# Substitutions in a minibinder modelled against disks large-associated protein 4-like

The target was disks large-associated protein 4-like from Macrobrachium, possibly a single domain of it.

Target sequence: METRTKEIEQEKDGSLFLRIVEKEVTELRELINTAESDLGTFGDQVSEEVQGKVLAAIGKARLLSSQKIEQFRGLCQQNIDGPKGDEPAIIAADLAGFWDMVSIQVDNVRQLFKEVGDLKNKG

Starting minibinder sequence: SLEEKIIKYKRENPGASAKKFKKFLKQLLKEEGYISHSTELYLDFLFSDGEINIEAIEKMVEHVQSQ

Modelled complex:
Amino acid sequence: METRTKEIEQEKDGSLFLRIVEKEVTELRELINTAESDLGTFGDQVSEEVQGKVLAAIGKARLLSSQKIEQFRGLCQQNIDGPKGDEPAIIAADLAGFWDMVSIQVDNVRQLFKEVGDLKNKG
Amino acid sequence: SLEEKIIKYKRENPGASAKKFKKFLKQLLKEEGYISHSTELYLDFLFSDGEINIEAIEKMVEHVQSQ
């Protein structure tokens, strides 16, 4: 079975990583929307410290989506487009490294939402 | 190892800015023979938000050493 060789090539190109990114952005947006809704519904029933943590999680998720993820999308597009002029190529292995770094930050933000997601349970 | 030197720098410089940490890391990678265009892109990416994420830095190092 030659599947592993094909998987490596498929999983490490810009088109594949763009699809992965879109899934992650959608999930982050859902987390933001839920947290904003919970804050509007139950925010006055929790401490200012908890409200601050919810707002910080939302802010970090928005920043991640608008900076790190947008930068990564650009790198994926550069891989798809190929090098221009004398600039070095961005290859699939580079994208894998960027994604490993991005996924750490996505996981950190998800953990923040998990910690504040119990807003309605703890009051 | 690179990881040990990075951890030592963090311990010895707990107030170092992201800019200073980035400069240290770039110099370390250059000294160890890992500097390349891809590595410089990783550094710019890692520090673009002004944060120091040790886990992400360690992932970058692991990736660079595996190439």

Nothing was measured in the laboratory: all structures were predicted, and each effect was judged from the modelled interface.

## Design 1

The pair p.Tyr42Glu/p.Glu55Pro was computed to be highly unfavorable and was discarded. In binder helix 3, Tyr42 had lain against target Asp94, Gly97, Phe98 and Met101 and hydrogen-bonded to the Asp94 backbone, while Glu55 in helix 4 only grazed the target. No reliable complex emerged. An acid near Asp94, a proline within a helix, or both could have been responsible.

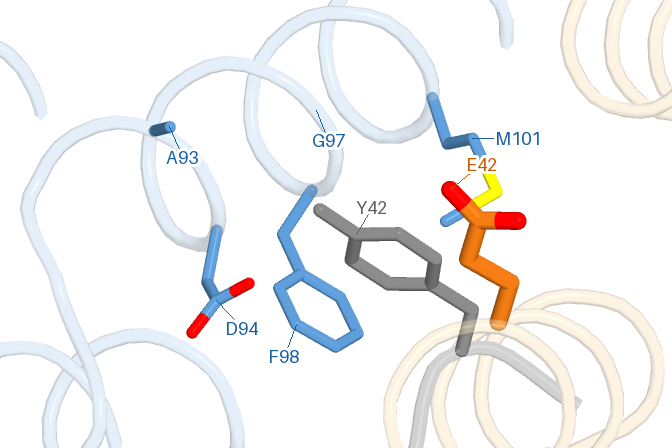
Binder p.Tyr42Glu near target Asp94, Phe98 and Met101, with the old side chain gray, the new one orange and target residues blue. Dashes in these pictures mark polar contacts in a single prediction; the description keeps to bonds found in a majority of the models.

## Design 2

With p.Ser38Lys, predicted binding was essentially unchanged, and the starting sequence remained the running best. In helix 3, serine's hydrogen bond to target Asp94 gave way to a salt bridge and packing. Binder Tyr42 lost its own hold on Asp94, which may have cancelled the gain.

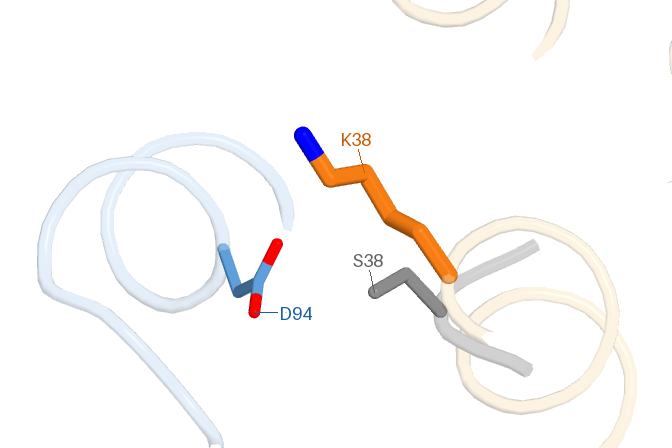
Binder p.Ser38Lys beside target Asp94.

## Design 3

The combination p.Leu46Trp/p.Ala56Pro was predicted to impair binding severely and was not kept. Binder Leu46 (helix 3) and Ala56 (helix 4) had both rested on target Met101, and the variant could not be placed with confidence. Tryptophan may have crowded this site, or proline may have distorted helix 4.

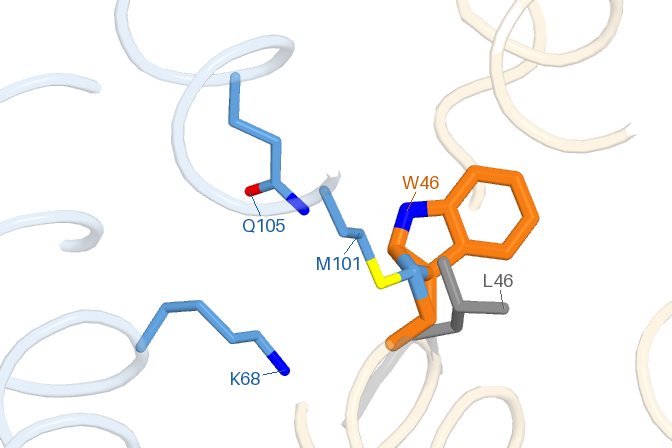
Binder p.Leu46Trp with target Lys68, Met101 and Gln105.

## Design 4

The predicted effect of p.Leu46Val was neutral, so the running best stood. The smaller hydrophobic side chain still reached target Met101, and the backbone hydrogen bond to target Lys68 persisted. Binder His63 gained a hydrogen bond to target Asp100 without evident benefit.

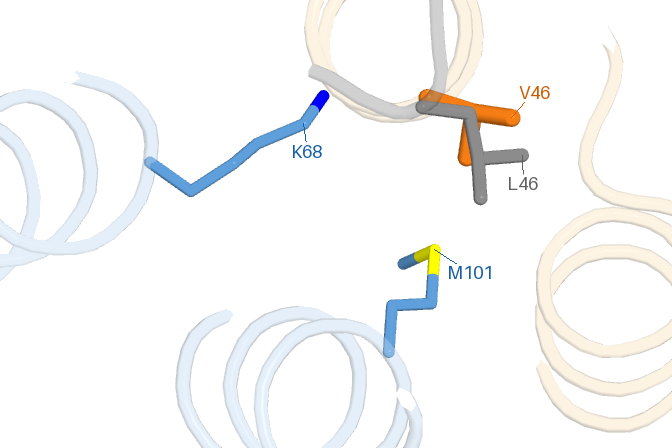
Binder p.Leu46Val with target Lys68 and Met101.

## Design 5

Carrying p.Phe45Ile/p.Glu55Asp, this design was expected to be a weaker binder and was set aside. The Phe45 ring in helix 3 had nestled among target Lys68, Gln71, Phe72, Phe98, Met101 and Val102. Isoleucine kept the backbone bond to Lys68 but packed only against Phe98. Since binder residue 55 was peripheral before and after, the underfilled pocket was the likelier cause, though the substitutions were not separated.

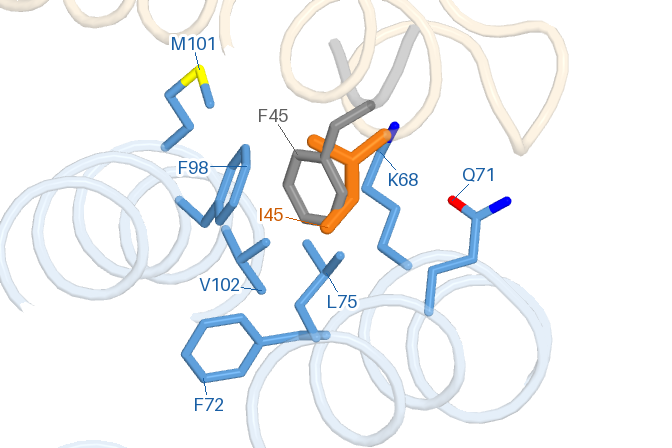
Binder p.Phe45Ile among target Lys68, Gln71, Phe72, Leu75, Phe98, Met101 and Val102.

## Design 6

For p.Ser38Tyr/p.Lys59Trp, the predicted effect was strongly negative, and neither was retained. Binder Ser38 had hydrogen-bonded to target Asp94, and Lys59 in helix 4 had leaned on target Ile104. Either large ring might have obstructed the approach, but without a credible modelled complex the cause stayed unresolved.

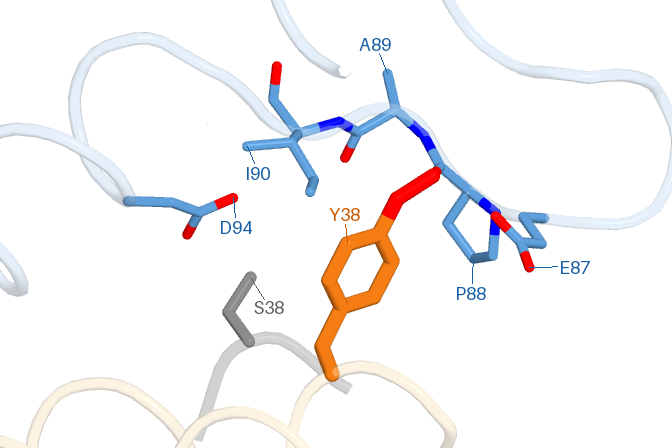
Binder p.Ser38Tyr near target Glu87, Pro88, Ala89, Ile90 and Asp94.

## Design 7

Together, p.Glu55Gln/p.Ala56Val were predicted to improve binding, and this design became the running best. Whereas Glu55 had only brushed target Ile104 and Asn108, the neutral glutamine packed against the first and hydrogen-bonded to the second. Val56 kept alanine's contact with target Met101 and also reached Gln105. Elsewhere, binder Tyr42 and His63 gained hydrogen bonds to the target Ala93 backbone and Asp100, respectively. Helix 4 appeared to fit more closely, though neither substitution could be credited alone.

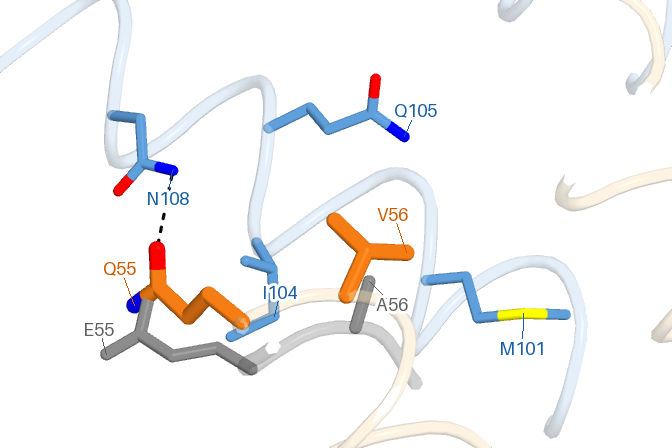
Binder p.Glu55Gln/p.Ala56Val with target Met101, Ile104, Gln105 and Asn108.

## Design 8

On the new running best, p.Ser38Lys made no appreciable difference to predicted binding and was not adopted. Lysine again replaced the hydrogen bond to target Asp94 with a salt bridge. Possibly offsetting this, binder Tyr42 lost its Ala93 bond and Asp94 packing, and binder Leu46 lost contact with target Met101.

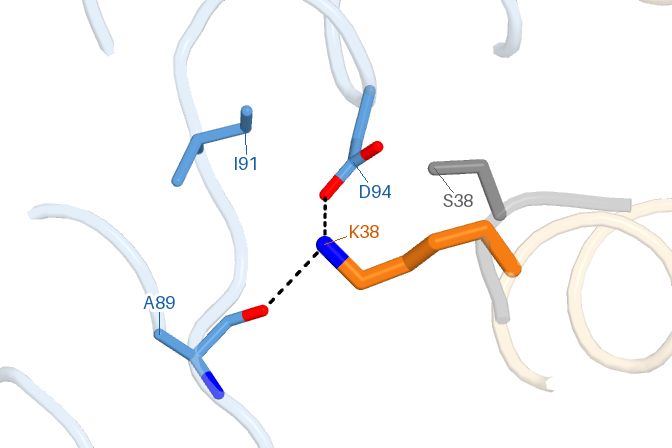
Binder p.Ser38Lys with target Ala89, Ile91 and Asp94.

## Design 9

Repeated on this background, p.Leu46Val was computed to be favorable and entered the running best. Leucine had packed against target Met101, whereas valine only skimmed Met101 and Lys68, and binder Phe45 also lost its Met101 contact. These losses did not explain the gain. The contrast with design 4 suggested a dependence on the substitutions in helix 4.

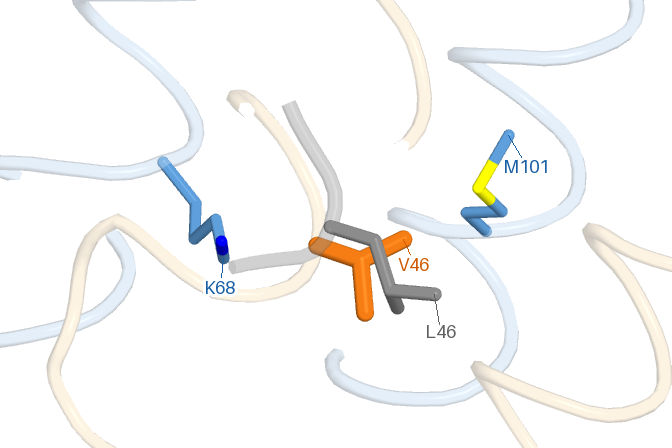
Binder p.Leu46Val with target Lys68 and Met101.

## Design 10

Predicted binding held level with p.Glu3Leu, which was not carried forward. This position in binder helix 1 made no lasting contact with the target as either glutamate or leucine.

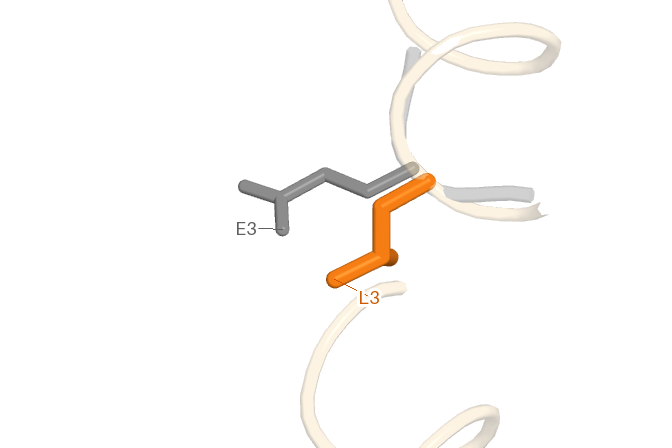
Binder p.Glu3Leu, with no target residue close enough to be drawn.

## Design 11

The substitution p.Asp49Trp was expected to give a much weaker binder and was dropped. In the loop after helix 3, Asp49 had lightly touched target Gln67, Lys68 and Gln105. Tryptophan packed against target Leu64, Lys68, Val102 and Gln105, but binder Tyr42 lost its bond to the Asp94 backbone, and binder Val56 parted from Ile104 and Gln105. The ring apparently made its contacts at the expense of the wider fit, and it also removed a negative charge near target Lys68.

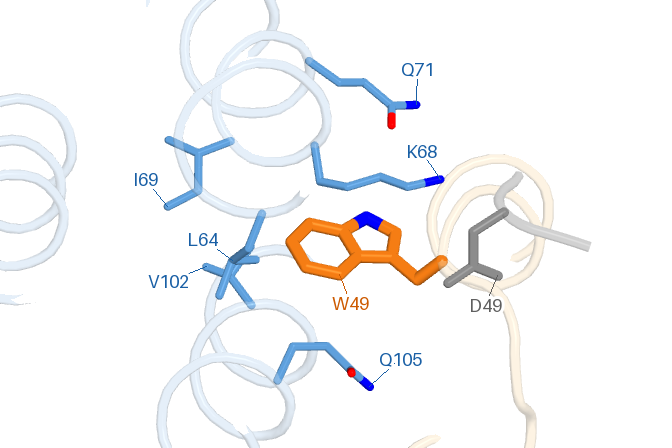
Binder p.Asp49Trp, with the old binder laid onto the new pose, among target Leu64, Lys68, Ile69, Gln71, Val102 and Gln105.

## Design 12

The predicted effect of p.Ser38Ala/p.Tyr42Glu was negative, leaving the running best unchanged. Alanine lacked serine's hydroxyl and lost the hydrogen bond to target Asp94. Glutamate still lay against target Phe98 and Met101 but gave up tyrosine's Gly97 contact and Asp94 backbone bond. Losing both links to Asp94 while adding a like charge nearby plausibly accounted for the decline.

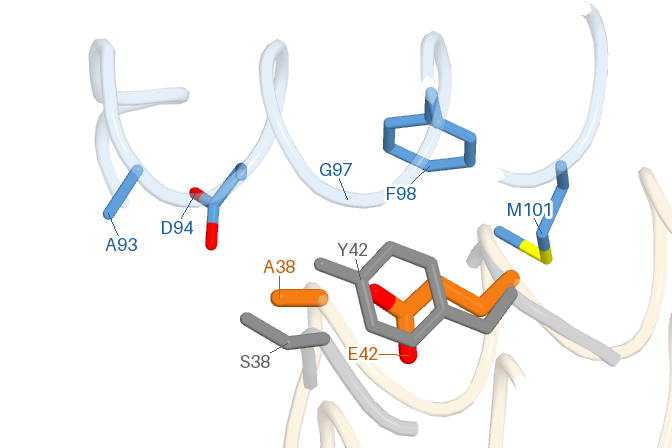
Binder p.Ser38Ala/p.Tyr42Glu with target Ala93, Asp94, Gly97, Phe98 and Met101.

## Design 13

The substitution p.Tyr42Phe was computed to be neutral and was not kept. Phenylalanine packed against target Asp94, Gly97, Phe98 and Met101 without bonding to the Asp94 backbone, so tyrosine's hydroxyl appeared dispensable.

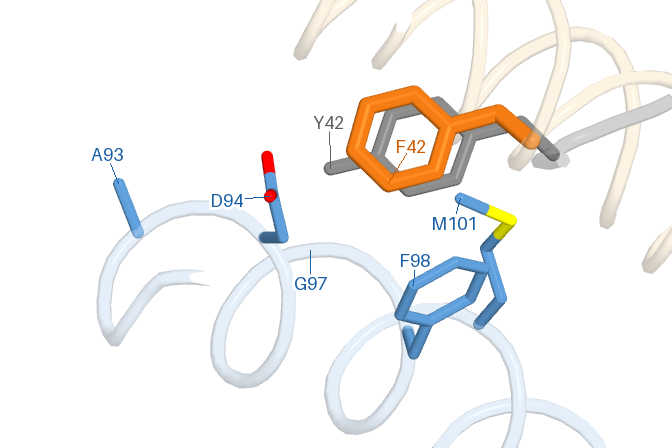
Binder p.Tyr42Phe with target Ala93, Asp94, Gly97, Phe98 and Met101.

## Design 14

On its own, p.Phe45Ala was predicted to impair binding greatly, and phenylalanine stayed. Alanine preserved the backbone bond to target Lys68 and touched Phe98 and Met101, but the ring's packing with Lys68, Gln71, Phe72, Leu75 and Val102 vanished. Binder Tyr42 also lost its bond to the target Asp94 backbone. Consistent with design 5, this largely hydrophobic pocket seemed to need a large ring to fill it.

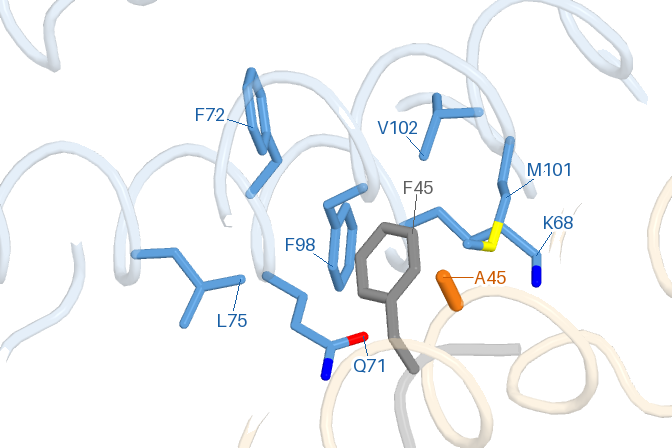
Binder p.Phe45Ala among target Lys68, Gln71, Phe72, Leu75, Phe98, Met101 and Val102.

## Design 15

A far weaker binder was expected from p.Val56Gly/p.His63Trp, and both were discarded. Valine had covered target Met101, Ile104 and Gln105, whereas glycine scarcely reached Met101. Further along helix 4, histidine had packed against target Gly97 and Asp100 and hydrogen-bonded to the latter, while tryptophan merely grazed Ala93 and Asp94. Binder Met60 also left Met101. Helix 4 seemed to have lost much of its grip, with each substitution's share unknown.

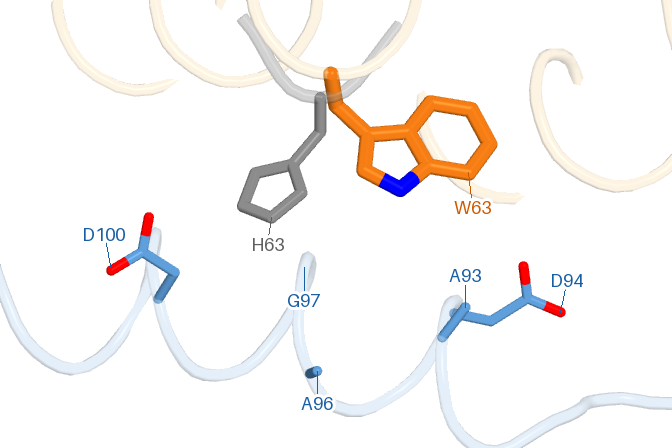
Binder p.His63Trp with target Ala93, Asp94, Ala96, Gly97 and Asp100.

## Design 16

For p.Ser38Lys/p.Tyr42Lys, the predicted effect was positive, and the pair joined the running best. In place of serine's single hydrogen bond, Lys38 formed a salt bridge with target Asp94, packed against it and bonded to the Ala89 backbone. Lys42 kept only tyrosine's contact with target Phe98, and binder Asn53 gained a hydrogen bond to target Asn108. Because Lys38 alone had been neutral on earlier backgrounds, replacing tyrosine may have let it settle better, or added useful positive charge near Asp94. Lys42 was never tried alone.

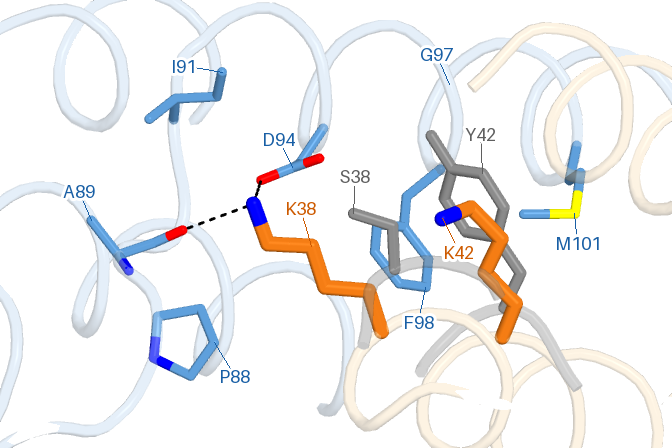
Binder p.Ser38Lys/p.Tyr42Lys with target Pro88, Ala89, Ile91, Asp94, Gly97, Phe98 and Met101.

## Final sequence and target preferences

Design 16 was the overall best, carrying p.Ser38Lys/p.Tyr42Lys/p.Leu46Val/p.Glu55Gln/p.Ala56Val. It was expected to be a much stronger binder than the starting sequence, and its interface was predicted with confidence.

Final minibinder sequence: SLEEKIIKYKRENPGASAKKFKKFLKQLLKEEGYISHKTELKLDFVFSDGEINIQVIEKMVEHVQSQ

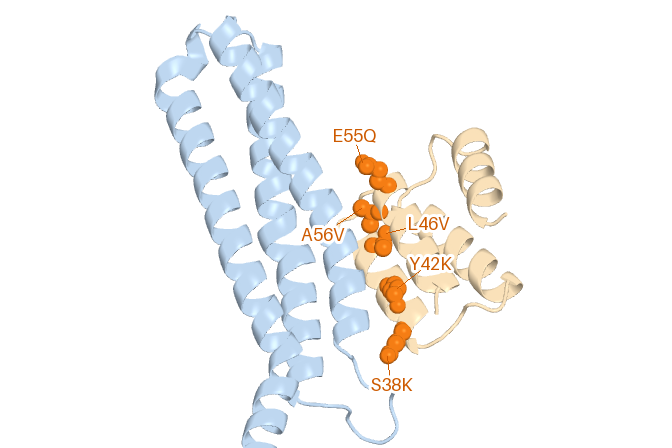
The whole final complex, with the target pale blue, the binder pale orange and side chains that differ from the start as orange spheres.

The predictions favored a large aromatic side chain at binder position 45, filling the pocket of target Lys68, Gln71, Phe72, Leu75, Phe98, Met101 and Val102. Near target Asp94 they favored lysines at binder positions 38 and 42 together, with no ring required at 42. Around target Met101 they favored compact valines at binder positions 46 and 56, with the gain at 46 appearing only after 56 and 55 had changed. A neutral amide at binder position 55 suited target Ile104 and Asn108. Binder Asp49 and His63 were best left in place, and in the final model they paired with target Lys68 and Asp100, respectively.

The predictions most clearly disfavored alanine at binder position 45 and tryptophan at 49. On evidence from paired substitutions only, they also argued against isoleucine at 45, glutamate at 42, proline or glycine in helix 4, and bulky rings at 38, 46, 59 or 63.